# Substitutions in a minibinder against Killer protein

The target was Killer protein, from Enterobacteriaceae.

Target sequence: MIMNFRHKGLRDLFLLGKTSGVIPTQVKRLRHRLAVIDAACCLADIDMPGYRLHPLSGDRDGIWAISVSGNWRITFEFVNGDAYILDYEDYH

Starting binder sequence: QSFFALPEEARRELMRRNPGLDAALEEIVEVARAAARGDAPLSPEELEEILREKVDAVERTYREVLQ

This is the structural model for those sequences.
């Protein structure tokens, strides 16, 4: 279950269905990726085709990422079926 | 009003009391598990459409529970 968010636009999209805080062309992908993360019991449940699930490293060790579109990705911590500190970023 | 906007405790209680809502949420997990097993090799676009249907079903079932 998603426990909290760092990114306000992502939180408003998931909890309220408000699209103003995210890129309009990514809304459907974001909604669906968030629903998968929320429902997941383990990391393997998030490893879907096109998500490119992978761990981050270095200063971001312990953080997971999935692709949304282009360089945009959702990042999160995942512990025992719960997801924390969901963020949404453009990765270069 | 979205089901996902509820506090965690309220969401878990509704799922316990409403098997149809719990089953609708479990269908999202089953899409992910079937894709991982390769039982239904779908394109990313096909998976997005199936997930849309499953997420919409959760919200419909939640609205029915509120009635």
């Amino acid at each position: 279950m998603i426990m909290n968010f760092r990114h306000k636009g992502l939180r408003d999209l998931f909890l309220l269905g408000k699209t103003s805080g995210v890129i309009p062309t990514q809304v459907k992908r974001l909604r669906h990726r968030l629903a998968v993360i929320d429902a997941a019991c383990c990391l393997a449940d998030i490893d879907m085709p096109g998500y490119r699930l992978h761990p981050l490293s270095g200063d971001r060790d312990g953080i997971w990422a999935i692709s949304v579109s282009g360089n945009w990705r959702i990042t999160f911590e995942f512990v025992n079926g719960d997801a924390y500190i969901l963020d949404y970023e453009d990765y270069h | 009003q979205s089901f996902f906007a509820l506090p965690e405790e309220a969401r878990r209680e509704l799922m316990r009391r409403n098997p149809g809502l719990d089953a609708a949420l479990e269908e999202i997990v089953e899409v992910a598990r079937a894709a991982a097993r390769g039982d239904a090799p779908l394109s990313p676009e096909e998976l997005e459409e199936i997930l849309r249907e499953k997420v919409d079903a959760v919200e419909r079932t939640y609205r029915e529970v509120l009635q």

All structures and binding outcomes here were computed predictions, not laboratory measurements.

## 1. Glu48 to Lys

Predicted binding under Glu48 to Lys was severely impaired relative to the starting design, the first baseline. In the binder's third helix, Glu48 had packed against target Arg29, hydrogen-bonded to target His32 and formed a salt bridge with target Arg33. The variant could not be placed confidently, plausibly because this basic patch repelled lysine.

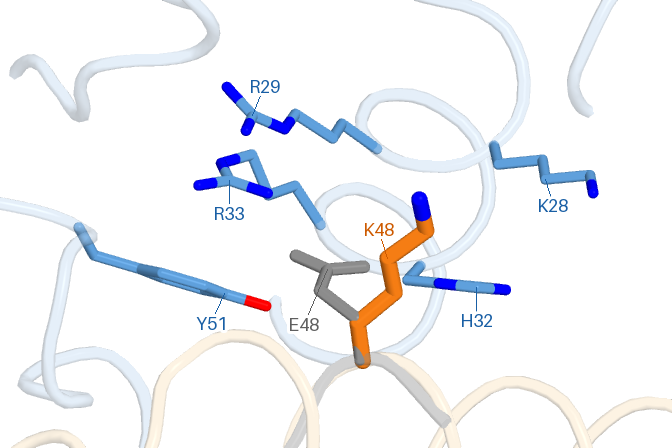
Glu48 to Lys overlaid on the baseline pose, with the old side chain gray, the new one orange and target residues, including Arg29, His32 and Arg33, blue. Dashes in these pictures mark polar contacts in a single prediction; a bond that most other predictions lack is treated as absent in the text.

## 2. Glu48 to Arg

Per the model, Glu48 to Arg probably lowered affinity sharply. Again no reliable pose emerged. Arginine offers more hydrogen bonds than lysine but shares its positive charge, suggesting that charge reversal was the common problem.

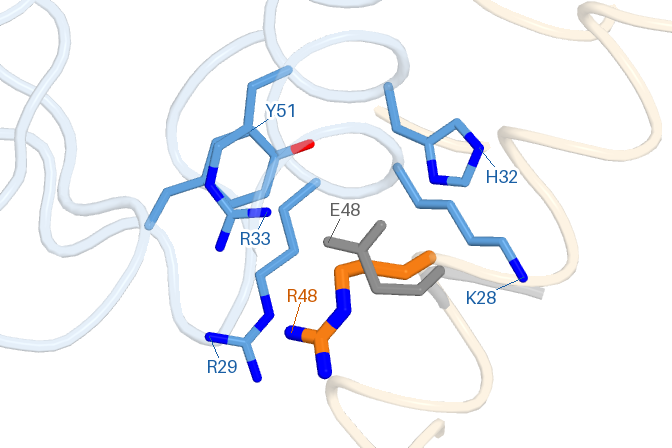
Glu48 to Arg overlaid on the baseline pose, near target Arg29, His32 and Arg33.

## 3. Glu8 to Arg

Given Glu8 to Arg, the model expected greatly improved binding. This first-helix position kept its packing against target Met1 and Met3 and gained a salt bridge to target Asp82, so an attraction probably replaced a repulsion. Elsewhere, binder Phe4 reached target Ala35, and binder Leu25 reached target Ala39. This design became the baseline.

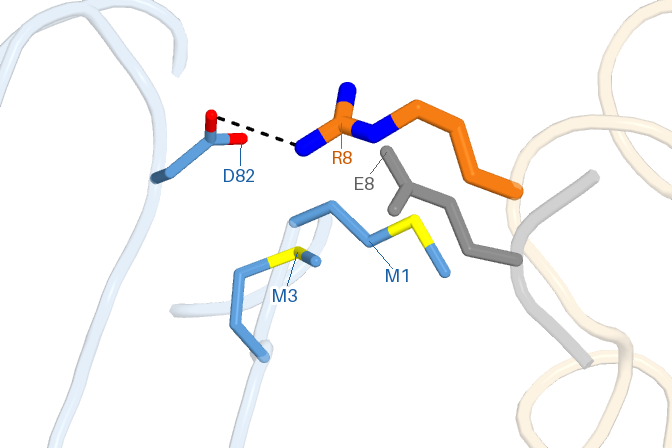
Glu8 to Arg, with target Met1, Met3 and Asp82.

## 4. Val55 to Leu

The predicted binding outlook for Val55 to Leu was strongly negative. In the third helix, valine had only grazed target Arg31, His32 and Ala35, whereas leucine packed against the latter two. However, the binder's new Arg8 salt bridge and the added Phe4 and Leu25 contacts disappeared, suggesting that the extra bulk shifted the whole binder.

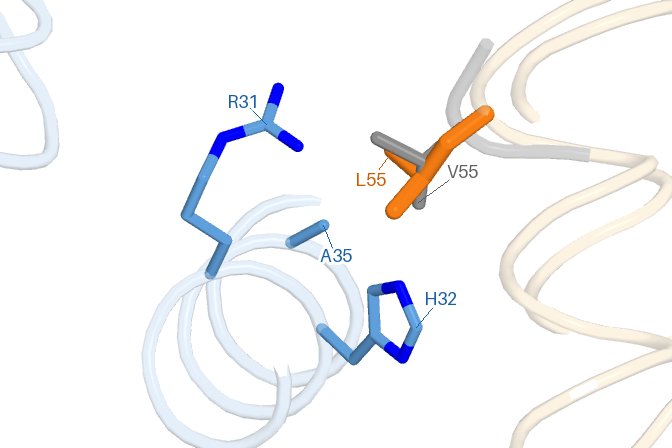
Val55 to Leu, beside target Arg31, His32 and Ala35.

## 5. Ile28 to Val and Ala32 to Met

Against the baseline, Ile28 to Val with Ala32 to Met greatly lowered predicted affinity. In the second helix, Ile28 had rested on target Ala35, Val36 and Ala39, but the shorter valine made no lasting contact. Met32 kept alanine's contacts with target Asp45 and Met48 and spread onto Val36, Ala39 and Ala40, while binder Leu25 and Val29 lost packing. Either substitution, or both, could have been responsible.

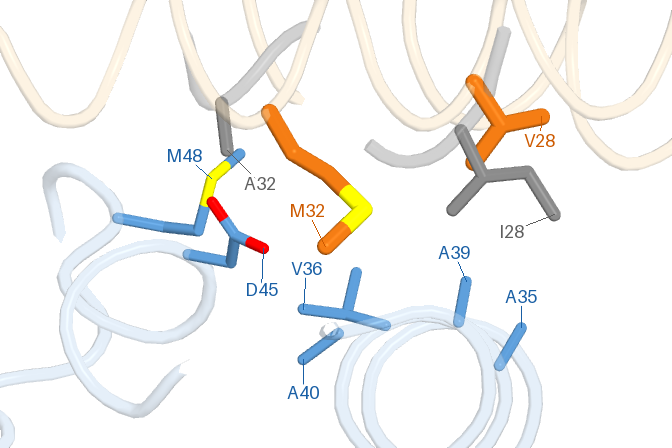
Ile28 to Val and Ala32 to Met, with target Ala35, Val36, Ala39, Ala40, Asp45 and Met48.

## 6. Leu25 to Pro

With Leu25 to Pro swapped in, the design ended up a far weaker predicted binder. Leucine had touched target Ala39, and the variant had no dependable pose. Proline lacks a backbone amide hydrogen and may have disrupted the second helix.

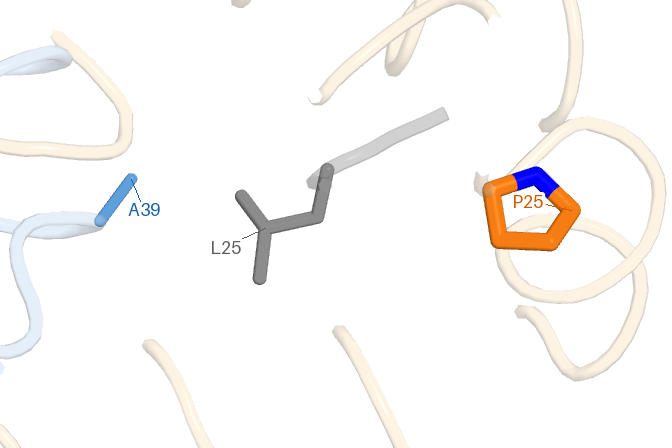
Leu25 to Pro overlaid on the baseline pose, near target Ala39.

## 7. Leu51 to Tyr

Modelled binding under Leu51 to Tyr was badly impaired. This third-helix leucine had nestled against target His32, Val36 and Met48. The variant's placement was uncertain, perhaps because a large ring with a polar tip did not fit that space.

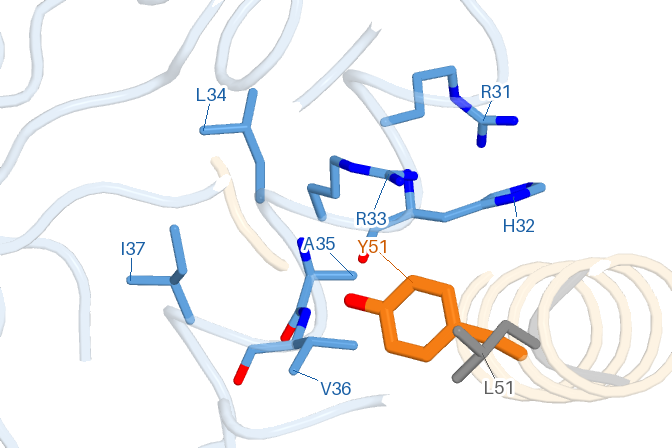
Leu51 to Tyr overlaid on the baseline pose, near target His32, Ala35 and Val36.

## 8. Ala5 to Leu

According to the model, Ala5 to Leu probably reduced affinity steeply. Ala5, in the binder's opening loop, had sat against target Leu15. No convincing complex was found with leucine, suggesting that this hydrophobic contact had room only for a small side chain.

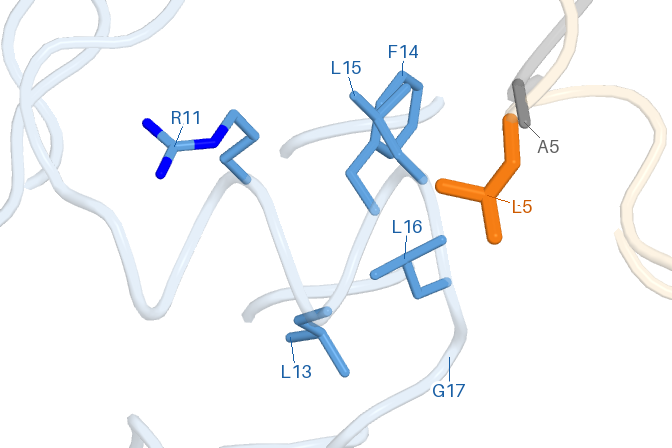
Ala5 to Leu overlaid on the baseline pose, near target Phe14, Leu15 and Leu16.

## 9. Arg33 to Lys

Given Arg33 to Lys, the model expected greatly diminished binding. The binder's Arg33, in the second helix, had formed a salt bridge with target Asp45. Lysine kept the charge yet gave no trustworthy pose, so arginine's reach and broad hydrogen-bonding group may have mattered.

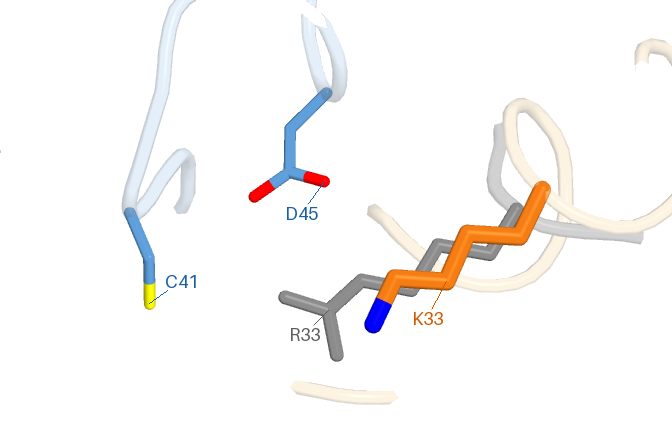
Arg33 to Lys, with target Cys41 and Asp45.

## 10. Arg52 to Glu

The computed binding outlook for Arg52 to Glu was positive. Arginine had packed against target His32 from the third helix. Glutamate kept that contact and added packing and a salt bridge with target Lys28, probably suiting this basic surface better. The design became the baseline, carrying Arg8 and Glu52.

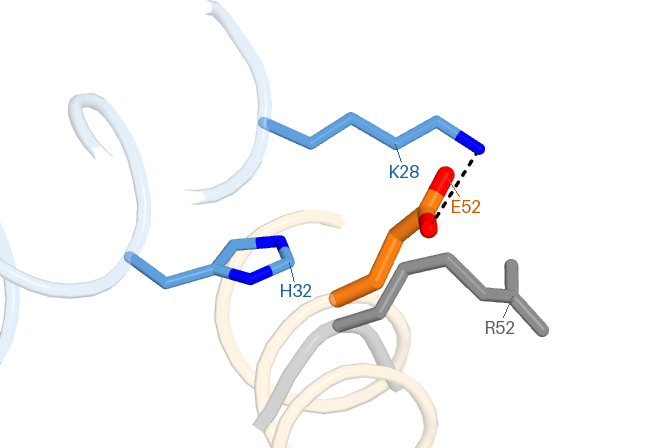
Arg52 to Glu, with target Lys28 and His32.

## 11. Ile28 to Phe

Ile28 to Phe kept predicted affinity near baseline. The ring retained target Ala35 and Val36 but lost Ala39. Binder Ser2 gained hydrogen bonds to the backbone of target Phe14 and Leu15, while binder Phe4, Arg8 and Val29 lost some packing. These changes may have cancelled out, and the baseline stayed as it was.

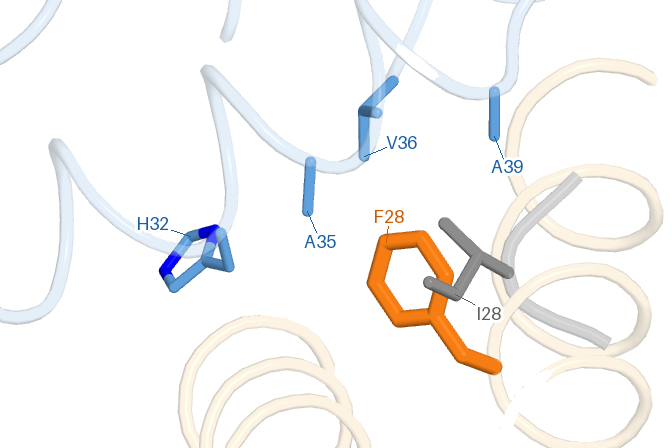
Ile28 to Phe, with target His32, Ala35, Val36 and Ala39.

## 12. Val55 to Leu

Swapping Val55 to Leu into the baseline that now carried Glu52 gave a weaker predicted binder. Valine's glancing contacts gave way to packing on target Arg31 alone. Among other losses, binder Glu48 gave up its salt bridge to target Arg33, again suggesting that local bulk disturbed the fit elsewhere.

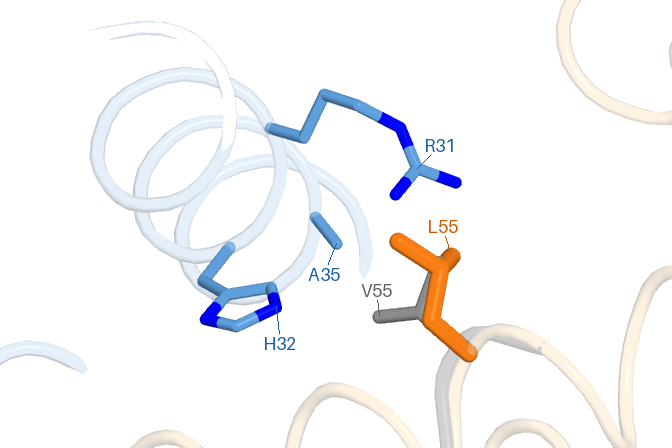
Val55 to Leu, with target Arg31, His32 and Ala35.

## 13. Ile28 to Phe and Val55 to Leu

Predicted binding under Ile28 to Phe together with Val55 to Leu was improved. Phe28 lay against target Ala35 and Val36, and Leu55 now packed against target Arg31, His32 and Ala35. The binder's Ser2 hydrogen bonds also appeared, although they had brought no net gain with Phe28 alone.

Separately, on this same baseline, one substitution had been neutral and the other harmful. The benefit therefore seemed to depend on the pair, perhaps because they fitted jointly around target Ala35. Both were carried into the new baseline.

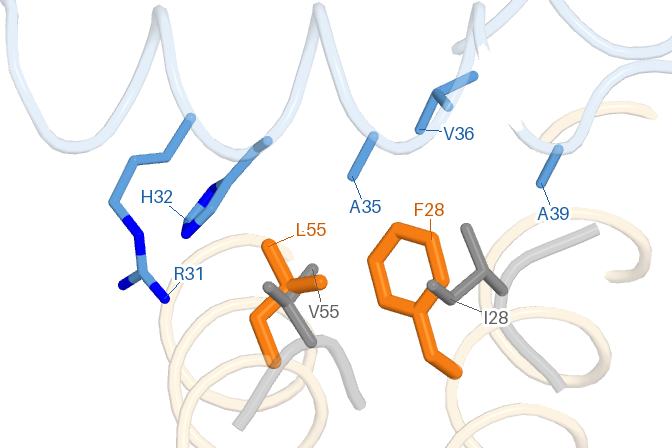
Ile28 to Phe and Val55 to Leu, with target Arg31, His32, Ala35, Val36 and Ala39.

## 14. Glu52 to Asp

Per the model, Glu52 to Asp probably left affinity about the same. In the current baseline, Glu52 touched target Lys28, formed a salt bridge with Arg31 and hydrogen-bonded to His32. Aspartate preserved these interactions, suggesting that charge mattered more than length. The baseline kept glutamate.

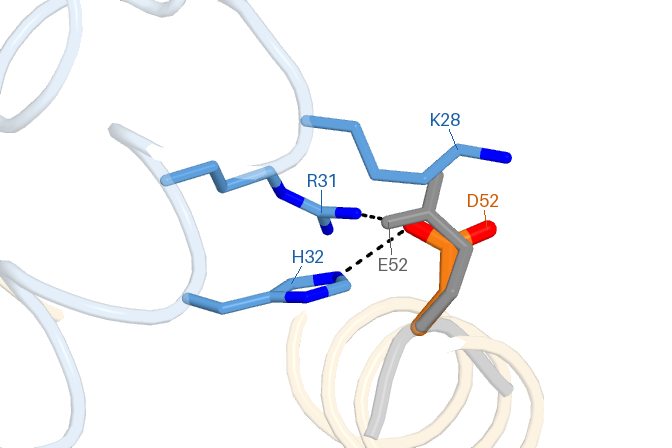
Glu52 to Asp, with target Lys28, Arg31 and His32.

## 15. Leu51 to Gln

Given Leu51 to Gln, the model expected much poorer binding. Glutamine still touched target His32, but binder Ala32 lost target Met48, and binder Arg33 lost its hydrogen bond to the backbone of target Ala39. A polar side chain here may have unsettled the packing that positioned the second helix.

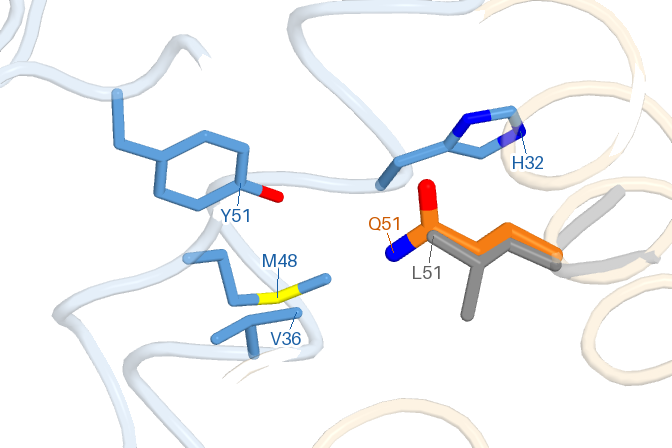
Leu51 to Gln, with target His32, Val36, Met48 and Tyr51.

## 16. Glu59 to Lys

The predicted binding outlook for Glu59 to Lys was roughly neutral. This third-helix glutamate had only brushed target Arg31, and lysine made no persistent contact. The position probably lay too far out for charge reversal to matter, and the substitution was not kept.

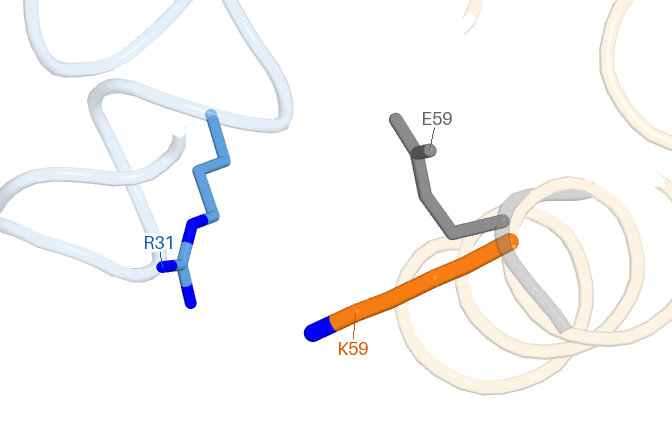
Glu59 to Lys, with target Arg31.

## 17. Leu55 to Tyr

Relative to the baseline, Leu55 to Tyr sharply lowered computed affinity. Like leucine, tyrosine packed against target Arg31, His32 and Ala35. However, binder Ser2 lost its hold on target Phe14 and Leu15, while binder Pro44 met target Pro49 and Gly50, suggesting that the larger ring tilted the binder.

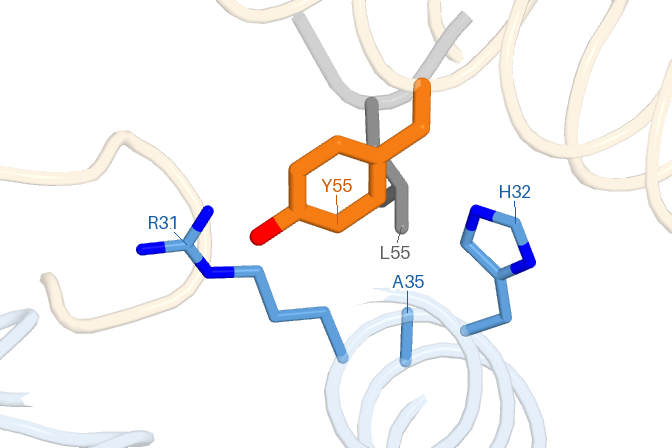
Leu55 to Tyr, with target Arg31, His32 and Ala35.

## 18. Leu51 to Pro

With Leu51 to Pro swapped in, the design became a much weaker binder in the model. Contact with target His32 survived, but the binder's Ser2 hydrogen bonds vanished, as did the packing of Ala32 against target Met48. Proline probably distorted the third helix while also removing hydrophobic bulk.

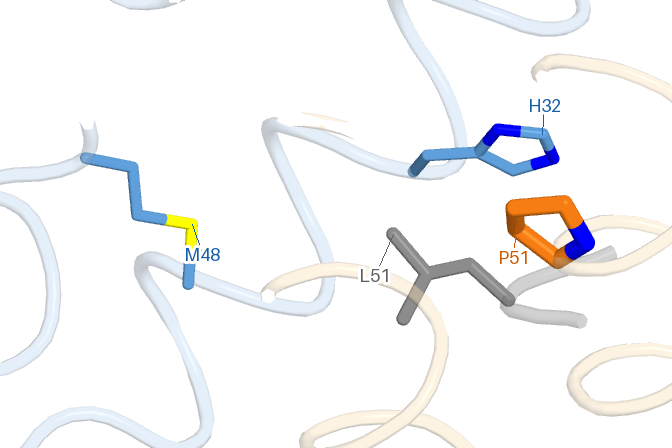
Leu51 to Pro, with target His32 and Met48.

## 19. Arg11 to Lys and Glu48 to Arg

Predicted binding under Arg11 to Lys plus Glu48 to Arg was severely impaired. In the first helix, Lys11 kept the salt bridge to target Asp38 but lost packing on target Met1. Arg48 lost glutamate's salt bridge to target Arg29 and only skimmed target His32. Design 2 made the charge reversal a plausible cause, but Lys11 was never tested alone.

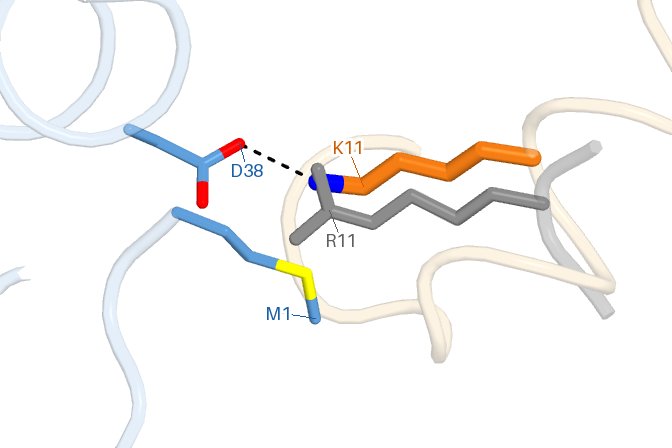
Arg11 to Lys, with target Met1 and Asp38.

## The best design and what the target favored

Design 13 was the best overall, with far better predicted binding than the start. It carried Glu8 to Arg, Ile28 to Phe, Arg52 to Glu and Val55 to Leu.

Final binder sequence: QSFFALPREARRELMRRNPGLDAALEEFVEVARAAARGDAPLSPEELEEILEEKLDAVERTYREVLQ

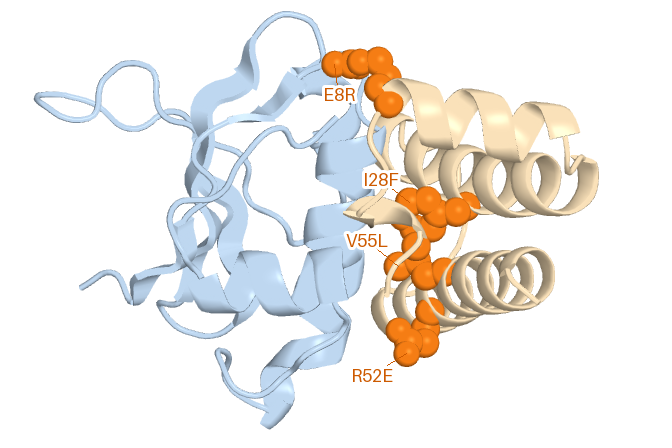
The whole final complex, with the target pale blue, the binder pale orange and side chains that differ from the start as orange spheres.

The predictions favored charges matched to each part of the target. Binder arginines at 8, 11 and 33 paired with target Asp82, Asp38 and Asp45, respectively. Binder Glu48, Asp56 and either acid at 52 faced the basic stretch around target Arg29 and Arg31.

They also favored closely fitted hydrophobic side chains: binder Phe28 and Leu55 together around target Ala35, Leu51 against target His32, and a small Ala5 against target Leu15. Nearby, binder Ser2 and Phe4 held the opening loop against target Phe14.

The predictions argued against positive charge at binder position 48, lysine at 33, proline at 25 or 51, tyrosine or glutamine at 51, and leucine at 5. At 55 they disfavored tyrosine, and favored leucine only when Phe28 accompanied it.